The surface this antibody Fv covers is a patch of helices and adjoining loops on a DUF433 domain-containing protein from Haloferacales, where exposed aromatic and aliphatic side chains lie beside acidic ones. All structures and outcomes here are computational predictions, and none has been confirmed by experiment.

Target sequence: MGVVRDREHSDGAPTIEGTGIRVEDIASAYEHSGYSPDEITQLYPDLSLGDVHRALAYYYDHIDDFRTSSSEPASA

Starting binder: VH: QVQLVQSGAEVKKPGASVKVSCKAFGYTSRHSYSHWVRQAPGQGLEWVGWIYFRKGKTNYAQKFQGRVTMTRDTSISTAYMELSRLRSDDTAVYYCARPGDYPGSPLTMYYWGQGTMVTVSS VL: DIQMTQSPSSVSASVGDRVTIACRASQSIKKKLNWYQQRPGKAPQLLIYAADNLASGVPSRFSGSGSGTDFTLTINSLQPEDFATYYCQQENLLLFTFGGGTKLEIK

Predicted complex (target, then binder):
């Protein structure tokens, strides 16, 4: 499954197609919490290992889009 | 805003069962975990288990294996925890907790219910 | 099972003090550690996630640090509202364990 943007879902944030799981959430689990891609498939049972690697690749290919936002989480 | 609302206090006798509910308002993700955590009077927090909402998969702390059953109703965004063969040391406040929609682990307990007091006494 | 050892079990401090609370995991959990504040009679609230990230709305006087097995919560310039019990909690391998808690008493 690919990465998509849908303004009506997740406020237009990139997600894994068909799941609604955001790329930034996958990247945060990997980068901040230290979960391996394999462990991330355990956290998100709907994702294949390929989905996880595609999300991480998208994240790093578009890193400026994710790291130019506030260091704080989106509005809580 | 997201709010988790739990069912009311329960008083039970030893050997009975109790079922606690936790309904989420303003919470839209079905790809999340719902946790249960308990706290006996004057004691620390103790994780009971989680249920994965979309598929109903569960994982329980070893201490509760065989006595706890977690279920959910996705249509009303409600998680349930049932604890059977109650003992006096099951007296505790039982909390539900769910992750937020923001960056981080999908397991991090961000939103908490108000707690449900379960008292087990003869 | 990953055991979480929290110390001290209680601490008394004055407003304005710096307080440090330690948490140790029985094996490496990388940065898969959260901190919670629980005020008397209230549900716990997330303070810190992934060892060192502040949760939304948490004052900057709170900070977390550590990786692997040794973790620290620091409260700078203690305020009266910080009277509470603090818990660390690991989330490694889809299993969850809380530390025993640290009760912070304000003098």
């Amino acid at each position: 499954m690919g990465v998509v943007r849908d303004r009506e879902h997740s406020d237009g944030a990139p997600t894994i197609e068909g799941t609604g799981i955001r790329v930034e959430d996958i990247a945060s689990a990997y980068e901040h919490s230290g979960y391996s891609p394999d462990e991330i498939t355990q956290l998100y049972p709907d994702l294949s290992l390929g989905d996880v690697h595609r999300a991480l690749a998208y994240y790093y290919d578009h890193i400026d889009d994710f790291r130019t936002s506030s260091s704080e989480p989106a509005s809580a | 805003q997201v709010q988790l609302v739990q069912s009311g206090a329960e008083v039970k006798k030893p050997g009975a069962s109790v079922k606690v509910s936790c309904k989420a308002f303003g919470y839209t993700s079905r790809h999340s975990y719902s946790h249960w955590v308990r706290q006996a009077p004057g004691q620390g927090l103790e994780w009971v288990g989680w249920i994965y909402f979309r598929k109903g998969k569960t994982n329980y702390a070893q201490k509760f294996q065989g006595r706890v059953t977690m279920t959910r109703d996705t249509s009303i965004s409600t998680a349930y925890m049932e604890l059977s063969r109650l003992r006096s040391d099951d007296t505790a406040v039982y909390y539900c907790a769910r992750p937020g929609d923001y960056p981080g682990s999908p397991l991090t307990m961000y939103y908490w219910g108000q707690g449900t007091m379960v008292t087990v006494s003869s | 099972d990953i055991q979480m050892t929290q110390s001290p079990s209680s601490v008394s401090a004055s407003v304005g003090d710096r307080v440090t609370i330690a948490c140790r995991a029985s094996q490496s959990i990388k940065k898969k550690l959260n901190w919670y504040q629980q005020r008397p009679g209230k549900a716990p609230q997330l303070l810190i996630y992934a060892a060192d990230n502040l949760a939304s709305g948490v004052p900057s006087r709170f900070s977390g640090s550590g990786s692997g097995t040794d973790f620290t919560l620091t409260i700078n310039s203690l305020q009266p509202e910080d009277f509470a019990t603090y818990y660390c909690q690991q989330e490694n391998l889809l299993l969850f364990t809380f530390g025993g808690g640290t009760k912070l008493e304000i003098k």

Numbering runs sequentially along each chain, without an antibody numbering scheme. Binder residues are labelled VH or VL, and unlabelled residues belong to the target.

At the start, VH Pro106 and VH Leu107 of CDR-H3 rest on Leu43, while VH Arg54 and VH Lys55 of CDR-H2 form salt bridges with Asp46. VL Lys32 lies against Tyr35 and pairs with Glu39. Each mutant is built on, and compared with, the best design so far, called the template.

In this binder, VH Pro103→Lys with VL Lys31→Asp does not appreciably alter predicted binding. The new CDR-H3 lysine settles against Ser28, which the proline only grazes, while VL position 31 in CDR-L1 stays at the edge of His32 and Ser33. Nearby, VL Lys32 trades its salt bridge for a hydrogen bond to the Ser33 backbone, so gains and losses may cancel.

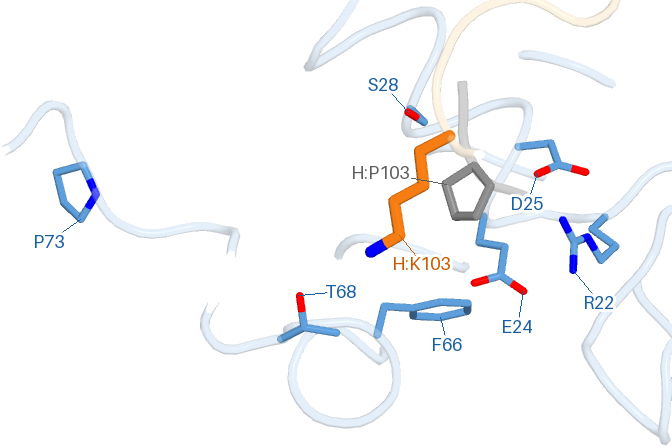
VH Pro103→Lys near Arg22, Asp25 and Ser28, with the old side chain gray, the new one orange and target residues blue. The close-ups each come from a single predicted structure, whose polar contacts are dashed; the discussion ignores those that don't recur across predictions.

With VH Tyr102→Ala and VL Leu94→Tyr, the modelled complex seems about as tightly bound. The CDR-H3 tyrosine only brushes Arg22, so removing its ring sacrifices little direct contact. In CDR-L3, the new tyrosine keeps Gln42 but lets go of Leu43, and neighbouring VL Leu93 takes up both, perhaps compensating.

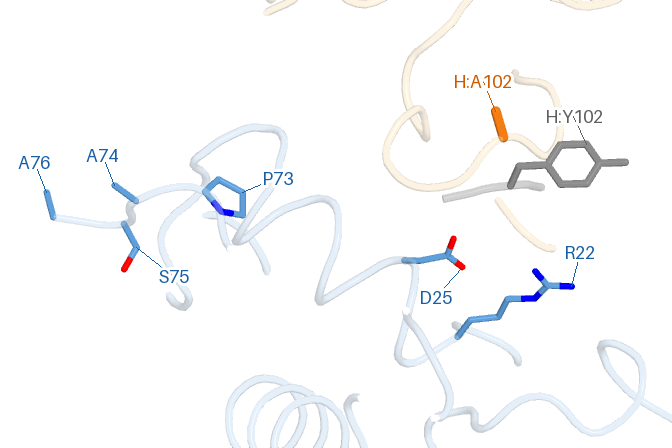
VH Tyr102→Ala beside Arg22, Asp25 and the target's C-terminal residues.

Computationally, the binder carrying VH Tyr102→Val and VH Tyr110→Gln binds comparably to the template. Neither new CDR-H3 side chain holds on to the target, and the tyrosines they replace offer only that light touch on Arg22. Both rings appear dispensable in this pose.

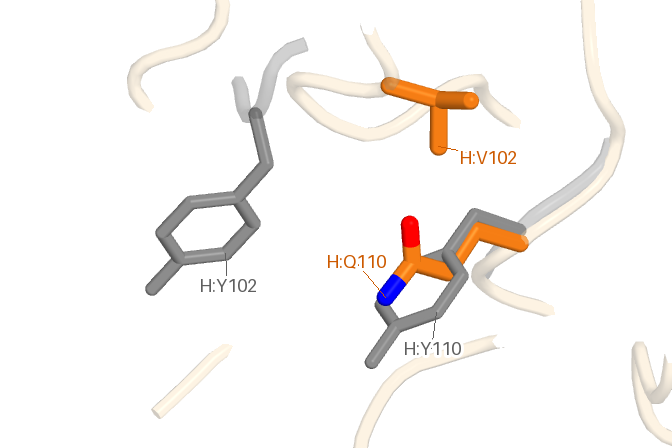
VH Tyr102→Val and VH Tyr110→Gln, with the old binder laid onto the new pose and no target residue near enough to draw.

Carrying VH Arg30→Thr and VH Asp101→Gly, the binder is essentially unchanged in predicted binding. VH position 30, in CDR-H1, makes no lasting contact with either side chain. In CDR-H3, the aspartate's backbone hydrogen bond to Arg22 gives way to glancing contacts, apparently at little cost. The starting design is still the template.

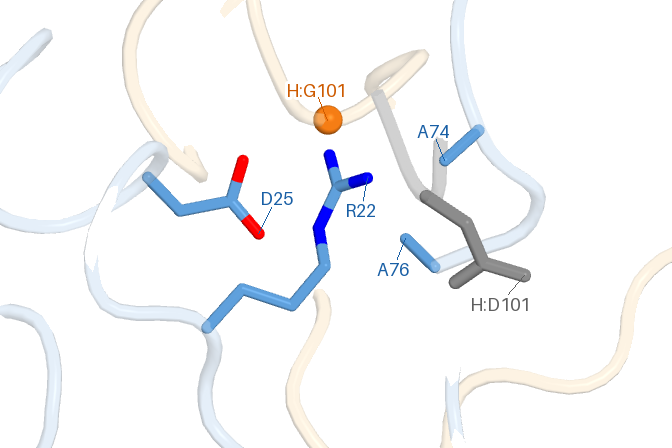
VH Asp101→Gly with Arg22, Asp25, Ala74 and Ala76.

With VH Pro103→Gly and VL Asn53→Ile in place, the binder is predicted to outperform the template by a wide margin. In CDR-L2, isoleucine packs against His32, which the asparagine hardly reaches, plausibly giving the ring a better nonpolar surface. Glycine makes little contact but removes proline's constraint on the CDR-H3 backbone. The binder repositions, bringing VL Lys31 onto His32 and letting VH Arg30 hydrogen-bond to the Thr19 backbone. Either mutation could drive the gain, and both enter the new template.

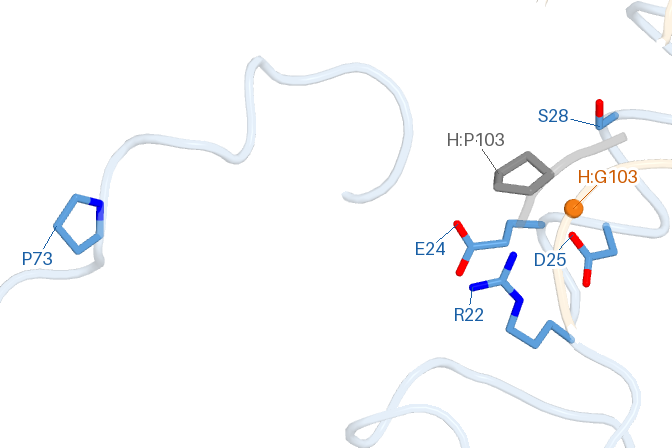
VH Pro103→Gly near Arg22, Glu24, Asp25 and Ser28.

Predicted affinity for the mutant with VL Lys31→Asn and VL Lys32→Arg goes down. In the template, VL Lys31 lies along His32 and Ser33 and bonds to the latter, backbone to backbone. Asparagine offers only a hydrogen bond to the His32 backbone. The arginine keeps Tyr35 and reaches the Ser33 and Gly34 backbone, but the Glu39 salt bridge disappears as the pose moves. The new bonds seem not to repay these losses.

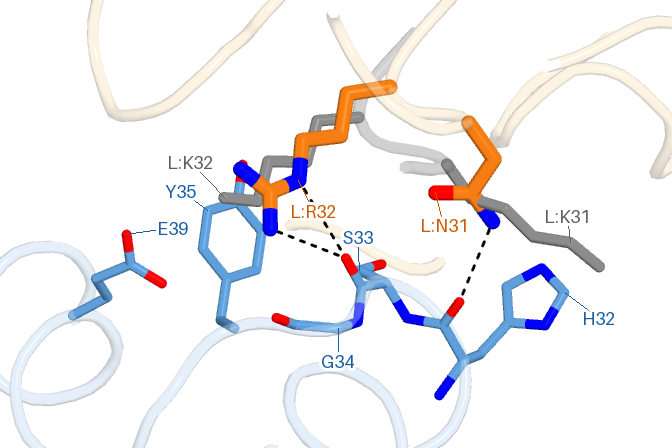
VL Lys31→Asn and VL Lys32→Arg facing His32 through Tyr35 and Glu39.

In this binder, VH Arg30→Thr with VL Lys32→Arg leaves computed binding about the same. Threonine gives up the contacts with Gly18 and Thr19. The new arginine again bonds to the target backbone, but now also retains Glu39. This suggests that the previous mutant suffers from VL Lys31→Asn or the missing salt bridge, more than from arginine itself. Neither mutation is kept.

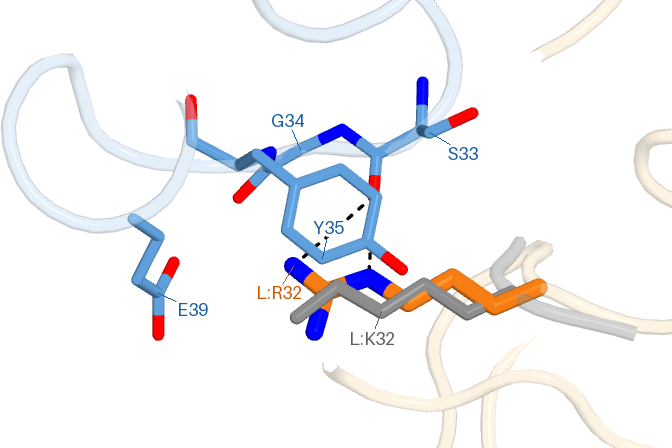
VL Lys32→Arg with Ser33, Gly34, Tyr35 and Glu39.

With VH Tyr52→Asn and VL Leu94→Val, the modelled complex seems more tightly bound. Both smaller side chains actually lose contacts: in CDR-H2, asparagine drops the hydrogen bond to Asp46 and only skims Pro45, while valine leaves Gln42 and Leu43. The binder resettles, however, with VL Leu93 on Gln42 and Leu43, and VH Ser105 on Leu43. Trimming bulk may let other residues sit better against this helix. The two mutations join the template together, their separate contributions unknown.

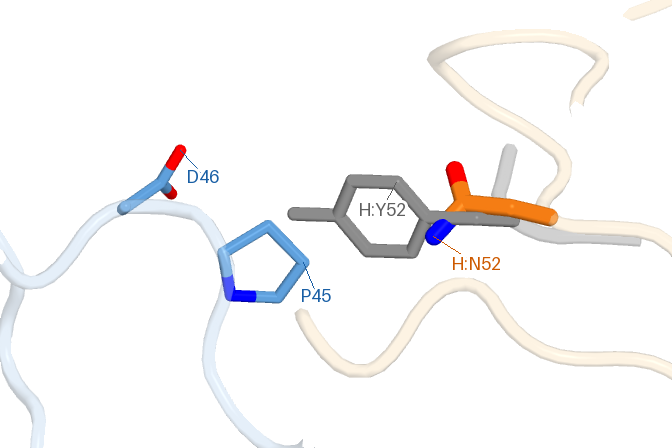
VH Tyr52→Asn beside Pro45 and Asp46.

Computationally, the binder carrying VH Tyr102→Phe and VH Gly104→Met binds less favorably than this new template. Phenylalanine lies closer against Arg22 than tyrosine does, but methionine, replacing a glycine with no stable contact, merely brushes Asp25 and Tyr44. VH Ser105 leaves Leu43, and CDR-L2 loses its hydrogen bonds to His32. A long side chain here may disturb CDR-H3 without finding a pocket.

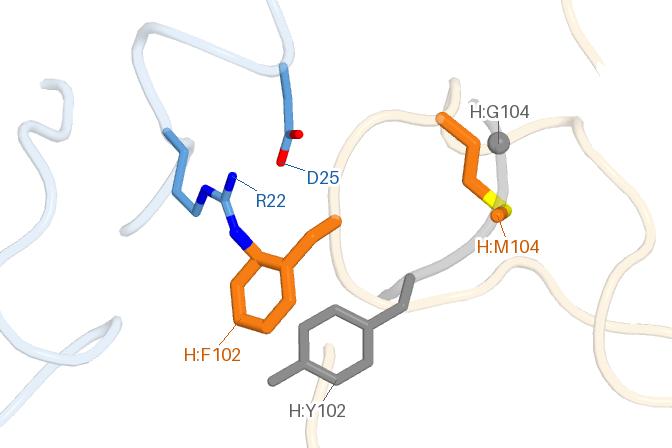
VH Tyr102→Phe and VH Gly104→Met near Arg22 and Asp25.

Carrying VH Tyr102→Phe and VL Lys32→Arg, the binder is impaired in predicted binding. Phenylalanine, like tyrosine, only grazes Arg22 here, and arginine keeps the lysine's partners while adding bonds to the target backbone. The cost may lie next door, since VL Lys31 loses its hold on Ser33 and VH Ser105 again leaves Leu43.

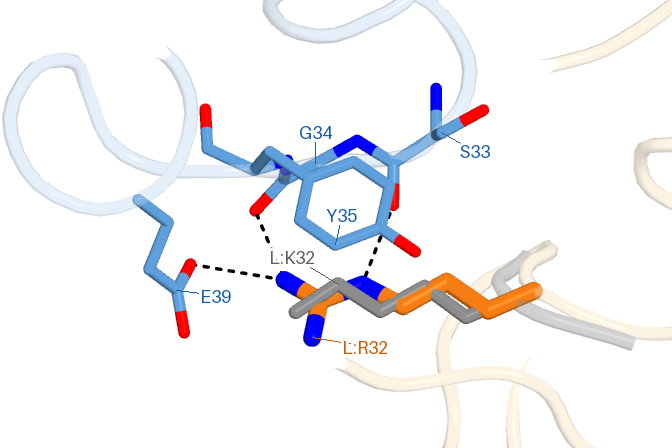
VL Lys32→Arg alongside Ser33, Gly34, Tyr35 and Glu39.

With VH Arg54→His and VL Lys32→Trp in place, the binder is predicted to fall far short of the template. No reliable pose emerges, so the new contacts are unknown. The original residues form salt bridges with Asp46 and Glu39, respectively. Mostly neutral histidine and bulky, uncharged tryptophan would be poor substitutes in those pairs.

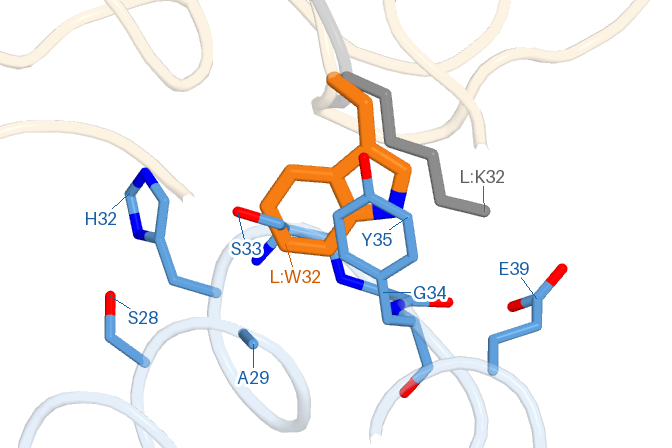
VL Lys32→Trp laid onto the template's pose, near Ser33, Tyr35 and Glu39.

Predicted affinity for the mutant with VH Arg54→Ile and VH Tyr102→Phe drops. Isoleucine cannot pair with Asp46 and finds no other partner, while phenylalanine rests on Arg22. The lost salt bridge is a natural explanation, although VH Tyr102→Phe also appears in two earlier weakened mutants and may share the blame.

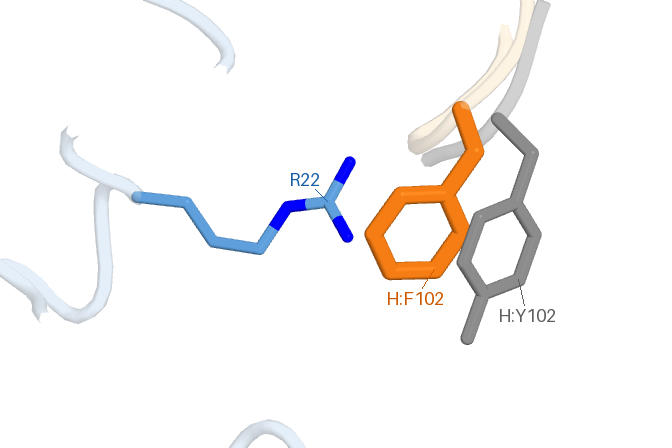
VH Tyr102→Phe next to Arg22.

In this binder, VH Asp101→Gly with VH Gly104→Met reduces predicted binding. Neither original residue engages the template's target surface steadily, and their replacements add only faint contacts. The binder moves, putting VH Tyr33 on Leu43 but taking VH Ser105 off it and loosening the VL grip on His32. Both mutants with this methionine fare worse, which suggests, without isolating it, that glycine suits VH position 104 better.

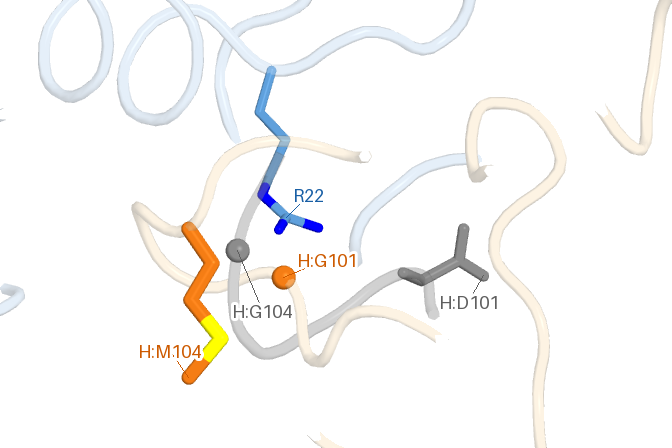
VH Asp101→Gly and VH Gly104→Met with Arg22.

With VH Arg30→Asp and VH Ser105→Phe, the modelled complex seems more loosely bound. Aspartate loses the arginine's contacts with Thr19 and Gly20. Phenylalanine lies on Ser28 and Ala29 instead of Leu43, and in the altered pose VL Lys31 parts from Ser33. An earlier mutant tolerates threonine at VH position 30, so the added negative charge or the large ring may matter more than losing arginine.

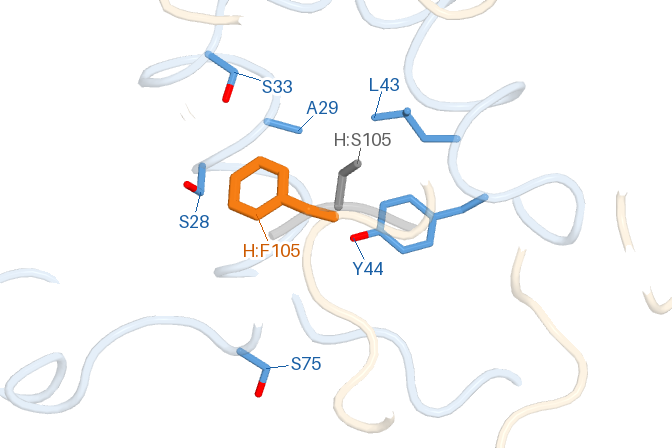
VH Ser105→Phe among Ser28, Ala29, Leu43 and Tyr44.

Computationally, the binder carrying VL Lys31→Asn and VL Lys32→Tyr binds far less favorably than the template. Its placement is too uncertain to read contacts from. The two lysines normally cover His32, Ser33 and Tyr35 and supply the charge opposite Glu39, so replacing both probably undermines the CDR-L1 anchor.

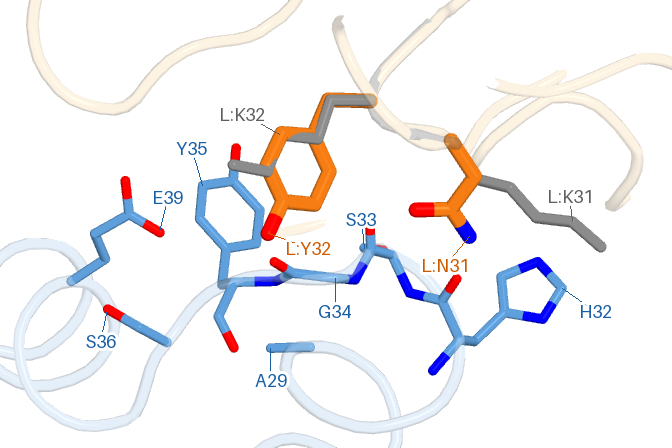
VL Lys31→Asn and VL Lys32→Tyr laid onto the template's pose, near His32, Ser33, Tyr35 and Glu39.

Carrying VH Tyr33→Phe and VL Lys31→Asn, the binder is severely impaired in predicted binding. Again, there is no trustworthy pose to explain the result. In the template, the CDR-H1 tyrosine hydrogen-bonds to the Gln42 backbone, which requires the hydroxyl that phenylalanine lacks. Asparagine lacks the long chain that lysine lays against His32 and Ser33. Either loss, or their combination, could be responsible.

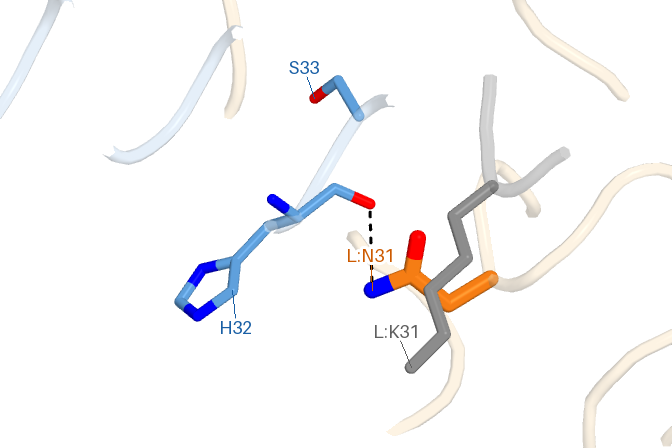
VL Lys31→Asn beside His32 and Ser33.

The best design overall is the template carrying VH Tyr52→Asn, VH Pro103→Gly, VL Asn53→Ile and VL Leu94→Val. It is predicted to bind far better than the start, and its interface is modelled with moderate confidence.

Final binder: VH: QVQLVQSGAEVKKPGASVKVSCKAFGYTSRHSYSHWVRQAPGQGLEWVGWINFRKGKTNYAQKFQGRVTMTRDTSISTAYMELSRLRSDDTAVYYCARPGDYGGSPLTMYYWGQGTMVTVSS VL: DIQMTQSPSSVSASVGDRVTIACRASQSIKKKLNWYQQRPGKAPQLLIYAADILASGVPSRFSGSGSGTDFTLTINSLQPEDFATYYCQQENLVLFTFGGGTKLEIK

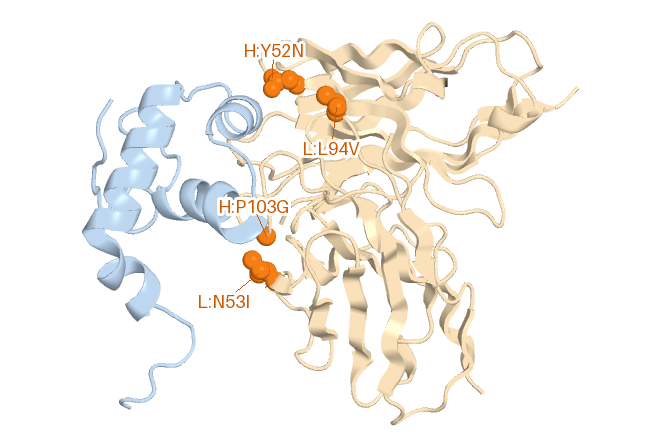
The whole final complex, with the target pale blue, the binder pale orange and side chains that differ from the start as orange spheres.

The predictions favor a binder that holds two neighbouring stretches of this target. Along His32 to Tyr35, they favor long lysines at VL positions 31 and 32, a nonpolar side chain such as VL Ile53 against His32, and hydrogen-bonding partners such as VL Asp52 for His32 and VL Glu91 for Tyr35. Along Gln42 to Tyr44, they favor compact, largely nonpolar packing from VH Ser105, VH Pro106, VH Leu107 and VL Leu93, with the VH Tyr33 hydroxyl reaching the backbone. Positive charges complete the site, VL Lys32 opposite Glu39 and VH Arg54 opposite Asp46.

Around these contacts, the predictions lean toward smaller residues: glycine at VH positions 103 and 104, asparagine at VH position 52 and valine at VL position 94. They disfavor designs with an aromatic ring at VL position 32, asparagine at VL position 31, no positive charge at VH position 54, phenylalanine at VH position 33 or 102, or added bulk at VH positions 104 and 105. Because every mutant changes two residues, each single-position preference remains an inference.